Designing a minibinder against HigB

The chosen site on the mRNA interferase HigB, from Gammaproteobacteria, mixes aromatic and aliphatic side chains with charged ones. A binder must cover the oily surface while leaving nearby charges access to water or a partner.

Target sequence: MHVISIKPFHEAAKKYPNRRLAIMDAYRVLRKANFKSPDEMRKVFPSLGNFKYEDKWWIVDIGGNKLRLIAFIQFMHNRMYVKHIFSHGSN

The 91-residue starting binder: MSEAEKIKKEVKSLYENVKDVEDPLVKLAIIMSMANSVSKEALKEVAKLVLSKEEARKLKEKLKKKPAKSKKKSEILMALEILSSVIYENQ

A model of the two together, with the target as the first chain:
């Protein structure tokens, strides 16, 4: 999937250095994947949920369910715009 | 731990995830993504800290214009309640 951009991943890795490898691994998995639908993506990321308040916004847990990624995803164009990555568990 | 102490810890943790976000819609996405693990009281308190009344009004109007699917109506109603708590906090 074309992931725009790597910058939120670098920012999250700097903020959560103990999770840096898991964050960057999630980037590599998303970058290599070709998800044609939300159902295909959910097979790799079971936590994938639609954000009901804005069209094409998605929320997914990464890094062993310690981090949450928010993105605008265009499955038809194999493209993802990462809005934010944050910790939702104890650090 | 008392309920008040739990709410205070929830507010602190969630605020740290939202305080550096610029886009009001991303702030709302983070807050609502935590609705199953953070008390409604803490969600409201963080929303009051990170959204202006005007930002909350604009988000509320956006959500009111969306057609509600039956299975997702309660989530939209919760978001509207949280946004209303910001709008009407300090007349």
């Amino acid at each position: 999937m074309h992931v725009i951009s790597i910058k939120p991943f670098h920012e999250a890795a700097k903020k959560y250095p103990n999770r840096r490898l898991a964050i960057m691994d999630a980037y590599r998995v998303l970058r290599k994947a070709n998800f044609k639908s939300p159902d295909e993506m959910r097979k790799v990321f079971p936590s994938l949920g639609n954000f009901k308040y804005e069209d094409k916004w998605w929320i997914v847990d990464i890094g062993g369910n310690k981090l949450r990624l928010i993105a605008f995803i265009q499955f038809m164009h194999n493209r993802m715009y990462v809005k934010h990555i944050f910790s939702h568990g104890s650090n | 731990m008392s309920e008040a102490e739990k709410i205070k810890k929830e507010v602190k943790s969630l605020y740290e995830n939202v305080k550096d976000v610029e886009d009001p819609l991303v702030k709302l996405a983070i807050i609502m993504s935590m609705a199953n693990s953070v008390s409604k009281e803490a969600l409201k308190e963080v929303a009051k800290l990170v959204l202006s009344k005007e930002e909350a009004r604009k988000l509320k109007e956006k959500l009111k214009k969306k057609p509600a699917k039956s299975k997702k109506k309660s989530e939209i109603l919760m978001a509207l309640e949280i946004l209303s708590s910001v709008i009407y906090e300090n007349q």

Every structure here, like every rise, fall or tie in affinity, was computed rather than measured.

Initially, the binder's helix 2 lay across target Phe51, Trp57, Ile59, Ile70 and Phe86, while helices 4 and 5 gathered around Tyr53 in a target loop. Each candidate was made from the running best, beginning with this design.

1. Once p.Asn36Asp was introduced, predicted binding stayed about the same. Neither the amide nor the acid made steady target contact from this binder loop, so the added charge apparently found no partner. The swap was not kept.

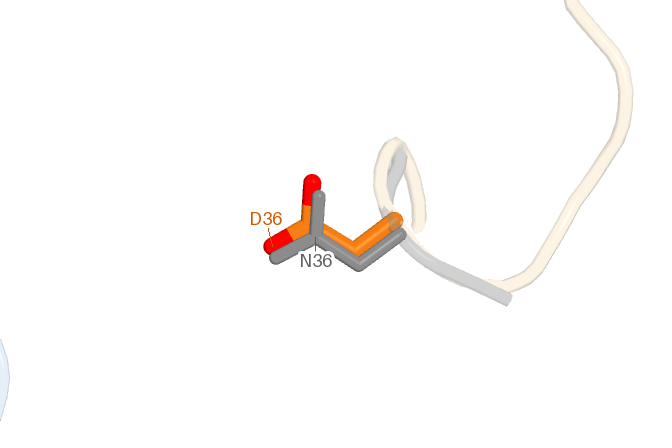
The p.Asn36Asp site, with no target residue near enough to draw; close-ups show old side chains gray, new ones orange and target residues blue. These views use one predicted model apiece and draw its polar contacts as dashes; only those that persist from model to model count as bonds in the text.

2. For p.Val21Tyr + p.Ala29Phe + p.Ile76Met, the predicted outcome was a large loss of affinity. Binder Val21 had rested on target His84, Ala29 on target Phe51 and Ile70, and Ile76 on target Tyr53. The candidate could not be placed reliably. Crowding by the new rings was plausible, but no swap could be blamed individually.

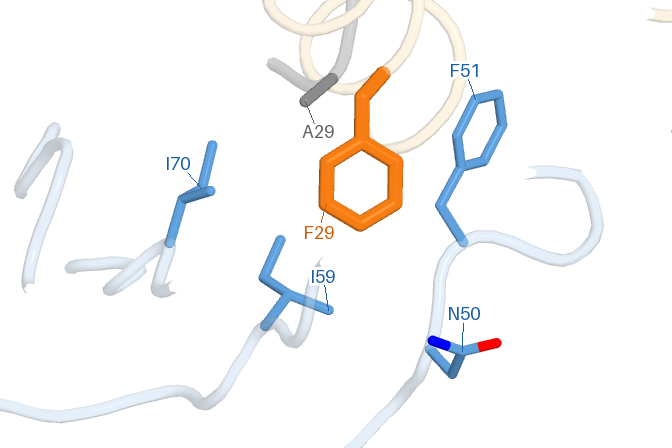
The p.Ala29Phe swap beside target Asn50, Phe51, Ile59 and Ile70.

3. With p.Leu25Tyr, the binder was expected to be far looser than the running best. In helix 2, Leu25 had nestled against target Phe51, Glu54 and Trp57; with tyrosine, no dependable binding arrangement emerged. A long, rigid phenol probably could not fit where the branched leucine had.

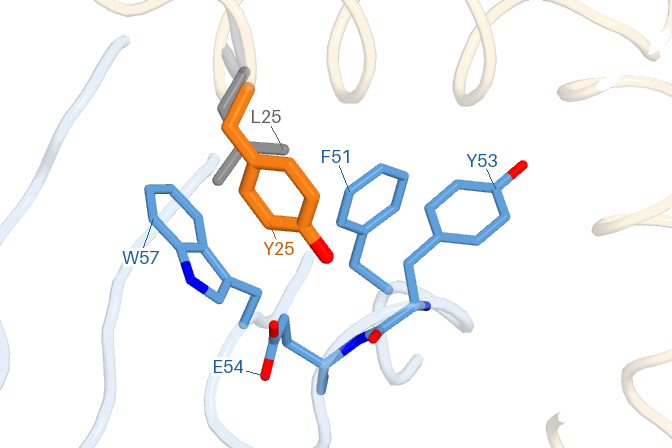
The p.Leu25Tyr swap beside target Phe51, Tyr53, Glu54 and Trp57.

4. Once p.Asp23Gly + p.Leu25Phe was introduced, the modelled interaction weakened greatly, and the binder's placement became uncertain. Its loop residue Asp23 had lacked a steady partner, which cast suspicion on another ring replacing Leu25 beside target Trp57. However, glycine might also have loosened the loop.

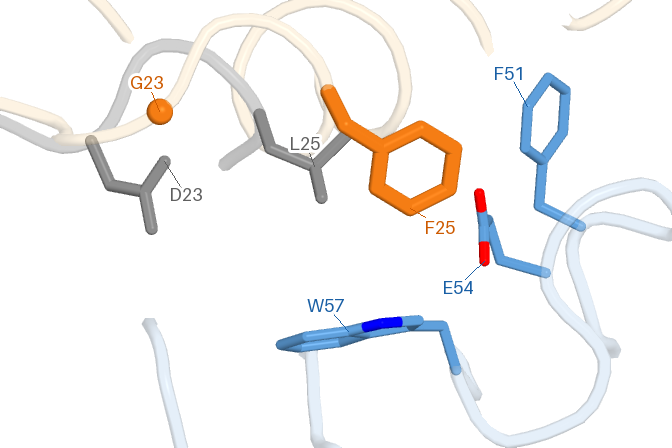
The p.Asp23Gly + p.Leu25Phe swaps with target Phe51, Glu54 and Trp57.

5. For p.Ser33Asp + p.Leu63Met + p.Lys72Trp, the prediction was a steep loss of affinity. Binder Ser33 had touched target Ile59 and made a backbone hydrogen bond to target Arg68, while binder Leu63 and Lys72 had met target Tyr53 and Lys52, respectively. No trustworthy complex emerged. Burying an acid beside isoleucine may have been costly, though the swaps were not separated.

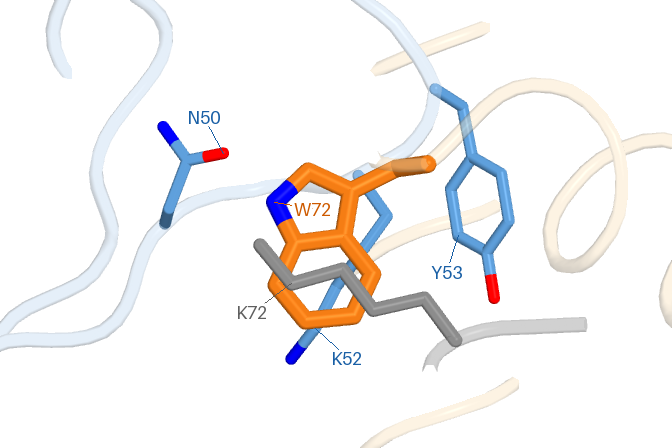
The p.Lys72Trp swap, laid onto the earlier design's pose, with target Asn50, Lys52 and Tyr53.

6. With p.Glu75Pro, predicted affinity was on par with the running best. In helix 5, proline preserved the contact with target Lys52 and the backbone hydrogen bond to target Tyr53. It also leaned on that tyrosine, perhaps offsetting the loss of binder Lys72's contact with Lys52. The starting design remained the running best.

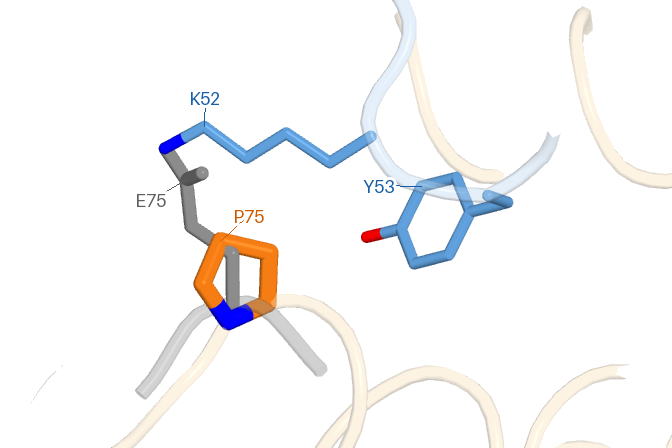
The p.Glu75Pro swap beside target Lys52 and Tyr53.

7. Once p.Ile30Ala + p.Ile76Ala was introduced, the predicted interaction strengthened. In helix 2, Ala30 kept contact with target Phe86 but gave up His84; in helix 5, Ala76 stayed against target Tyr53 and added a backbone hydrogen bond to it. Binder Asn17 gained hydrogen bonds to target Tyr16 and His84, although binder Met32 left Tyr53. Smaller side chains may have let the helices settle closer. Both swaps were carried forward, sharing the credit.

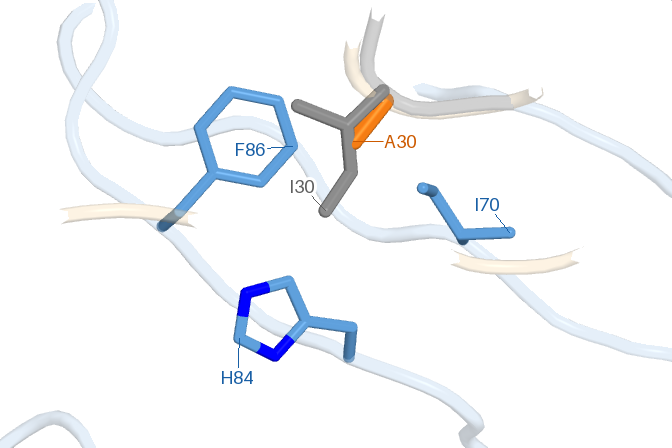
The p.Ile30Ala swap beside target Ile70, His84 and Phe86.

8. For p.Lys66Gln + p.Ser70Asp, the predicted outcome was essentially unchanged affinity. In helix 4, Lys66 had hydrogen-bonded to the backbone of target Tyr53, whereas glutamine only grazed that residue. Binder position 70 had no steady partner before or after. The lost bond apparently mattered little, and neither swap was kept.

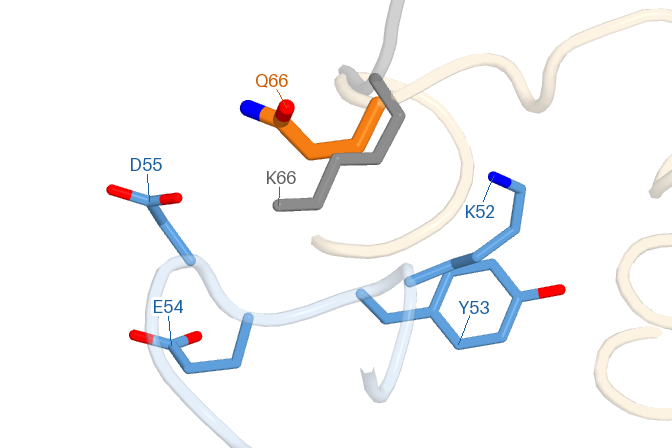
The p.Lys66Gln swap beside target Lys52, Tyr53, Glu54 and Asp55.

9. With p.Ala79Pro, the binder was expected to be tighter than the running best. Like alanine, this helix 5 proline rested on target Tyr53. Binder Ala68 now joined it, and binder Lys69 gained a backbone hydrogen bond with target Lys52 and a salt bridge with target Asp55. Binder Leu25 and Lys72 left target Phe51 and Lys52, respectively, and binder Ala76 lost its hydrogen bond. Proline restricts the backbone and may have reshaped this region. The swap was carried forward.

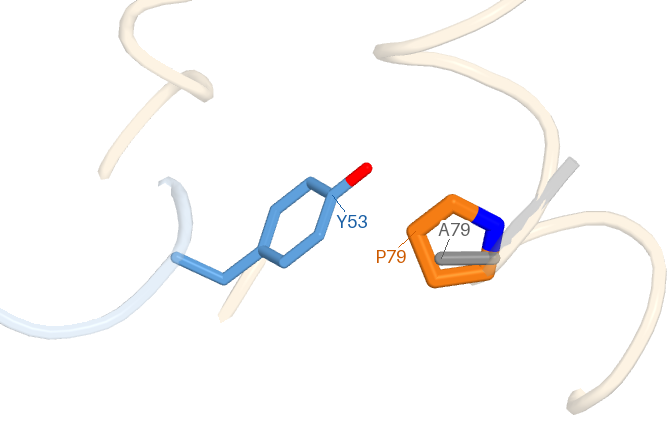
The p.Ala79Pro swap beside target Tyr53.

10. Once p.Leu63Asn was introduced, the computed interaction weakened sharply. Leu63 in helix 4 had pressed against target Tyr53, but asparagine held no steady contact. Binder Ala68 also left Tyr53, and binder Lys69 and Glu75 lost polar links to target Lys52. A new contact between binder Leu28 and target Phe51 did not compensate. Leucine's nonpolar surface probably anchored the grip on this loop.

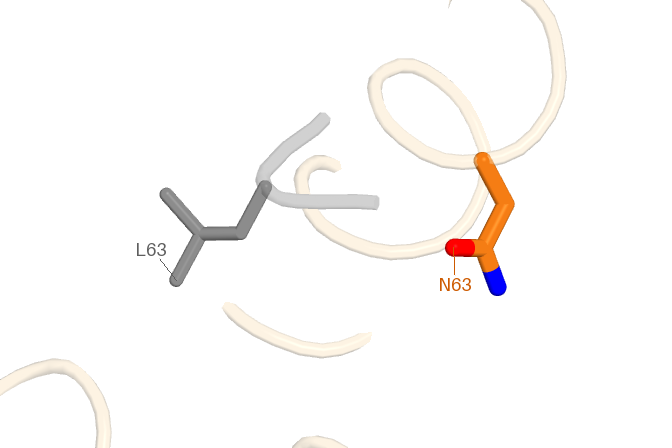
The p.Leu63Asn site, with the old binder laid onto the new pose and no target residue near enough to draw.

11. For p.Ala29Lys + p.Lys66Arg, the prediction was a large loss of affinity. Binder Lys29 kept target Phe51 and Trp57 and formed a salt bridge with Glu54, but lost Ile70; binder Arg66 lay against target Tyr53. Meanwhile, binder Leu25 left target Glu54 and Trp57, and binder Ser33 left target Ile59. The new charge pair seemingly could not repay the disturbed packing along helix 2.

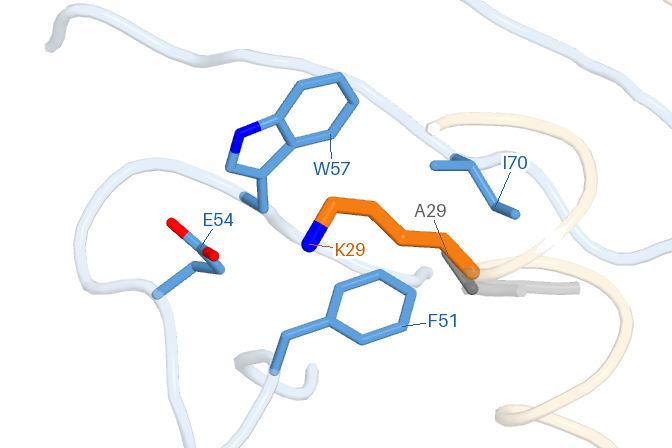
The p.Ala29Lys swap beside target Phe51, Glu54, Trp57 and Ile70.

12. With p.Asn17Asp + p.Ala29Leu + p.Met34Gln, modelled binding was far looser than for the running best. In helix 1, Asp17 lost the hydrogen bond to target Ser87's backbone, possibly because aspartate lacks the amide donor. Binder Gln34 kept target Phe86 but lost His88, while binder Leu29 retained alanine's partners. Other contacts shifted both ways, including the loss of binder Glu75's salt bridge to target Lys52, so the cause remained unresolved.

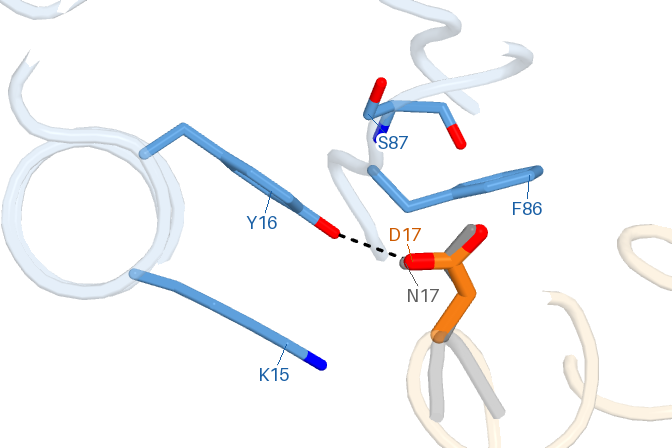
The p.Asn17Asp swap beside target Lys15, Tyr16, Phe86 and Ser87.

13. Once p.Ala29Phe + p.Ser33Tyr + p.Glu75Met was introduced, the predicted interaction became much weaker, with no reliable placement. The binder's small Ala29 and Ser33 had faced the target's Phe51, Trp57, Ile59 and Ile70 patch, where two rings may have been too bulky. Methionine also could not reproduce binder Glu75's salt bridge with target Lys52.

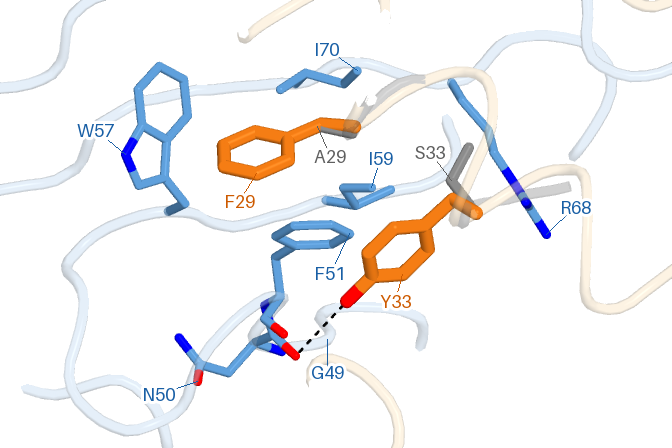
The p.Ala29Phe + p.Ser33Tyr swaps with target residues including Phe51, Trp57, Ile59, Arg68 and Ile70.

14. For p.Asp23Glu + p.Ala29Leu + p.Pro67Leu, the predicted outcome was a gain of affinity. Binder Glu23, one carbon longer than aspartate, reached target Lys83 and formed a salt bridge. Binder Leu29 kept target Phe51 and Trp57, trading Ile70 for Tyr53 and Glu54, while position 67 in helix 4 still had no steady partner. Among other shifts, binder Ser33 gained target Phe51 and binder Lys62 lost its salt bridge to Glu54. Charge pairing and fuller packing could both have helped, and all three swaps were carried forward.

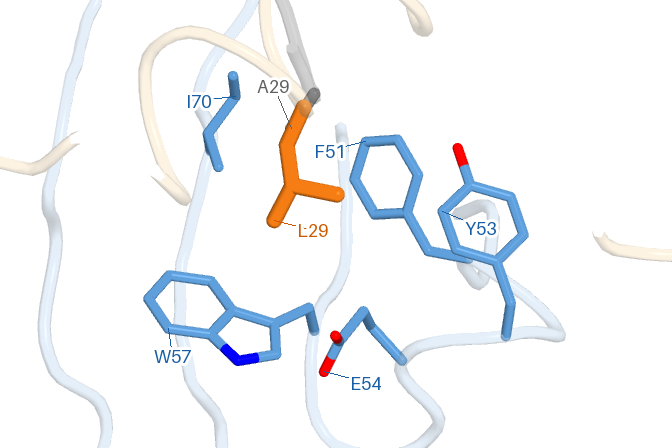
The p.Ala29Leu swap beside target Phe51, Tyr53, Glu54, Trp57 and Ile70.

15. With p.Leu29Phe + p.Lys66Asn + p.Pro79Ala, the binder was expected to be far looser than the running best. Binder Phe29 kept leucine's partners and added target Ile70, and binder Ala79 still met target Tyr53. Binder Asn66 replaced a salt bridge to target Glu54 with a hydrogen bond, though binder Lys62 regained its own bridge. These contacts did not explain so large a drop; removing the helpful proline or straining around the ring might have contributed.

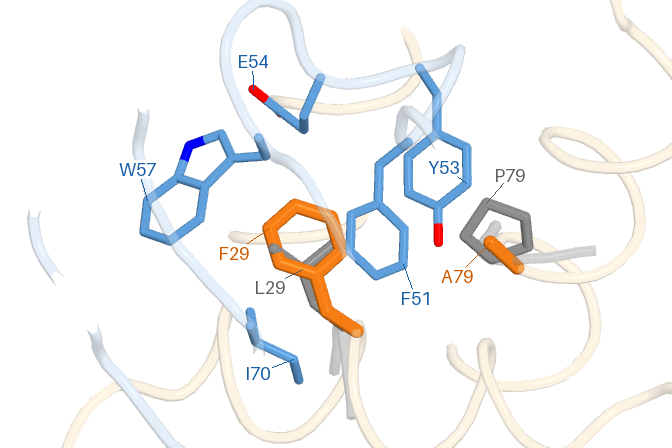
The p.Leu29Phe + p.Pro79Ala swaps with target Phe51, Tyr53, Glu54, Trp57 and Ile70.

16. Once p.Asn17Glu + p.Ser33Val was introduced, the modelled interaction weakened. Binder Glu17 kept asparagine's contacts and added a salt bridge to target Lys15. Binder Val33 extended its packing to target Arg68 and Phe86 but lost the backbone hydrogen bond to Arg68, and binder Leu29 shifted from target Glu54 to Ile70. The lost bond, or the cost of stripping water from an acid, may have outweighed the additions.

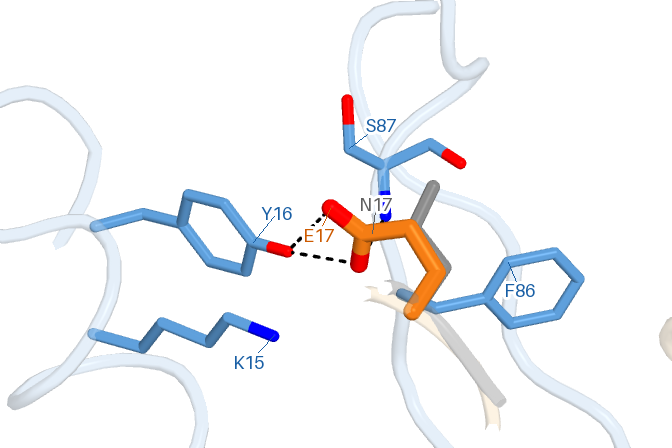
The p.Asn17Glu swap beside target Lys15, Tyr16, Phe86 and Ser87.

The overall best was candidate 14, carrying p.Asp23Glu + p.Ala29Leu + p.Ile30Ala + p.Pro67Leu + p.Ile76Ala + p.Ala79Pro. It was predicted to bind far better than the starting design, with a confidently modelled interface.

Its sequence: MSEAEKIKKEVKSLYENVKDVEEPLVKLLAIMSMANSVSKEALKEVAKLVLSKEEARKLKEKLKKKLAKSKKKSEALMPLEILSSVIYENQ

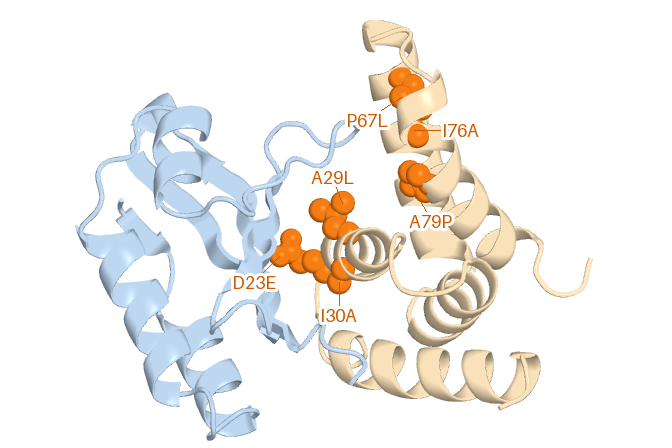
The whole final complex, with the target pale blue, the binder pale orange and side chains that differ from the start as orange spheres.

Against this target, the predictions favored aliphatic side chains of moderate size on the aromatic patch: binder Leu25 and Leu29 against target Trp57, with Leu29 also covering target Phe51. Farther along helix 2, they favored small residues, Ala30 against target Phe86 and Ser33 against target Ile59 and Arg68, followed by Met34 on target Phe86 and His88. Around target Tyr53, single swaps supported binder Leu63 and Pro79, while Ala76 was supported only together with Ala30. The favored polar contacts were binder Asn17's hydrogen bonds and salt bridges from binder Glu23 and Lys66 to target Lys83 and Glu54, respectively, although none was tested alone.

The predictions disfavored an aromatic ring at binder position 25 and a small polar residue at 63. With less certainty, because other swaps came along, they also disfavored phenylalanine or lysine at 29, acids at 17, and aspartate, valine or tyrosine at 33. An added salt bridge or broader packing did not by itself ensure tighter predicted binding.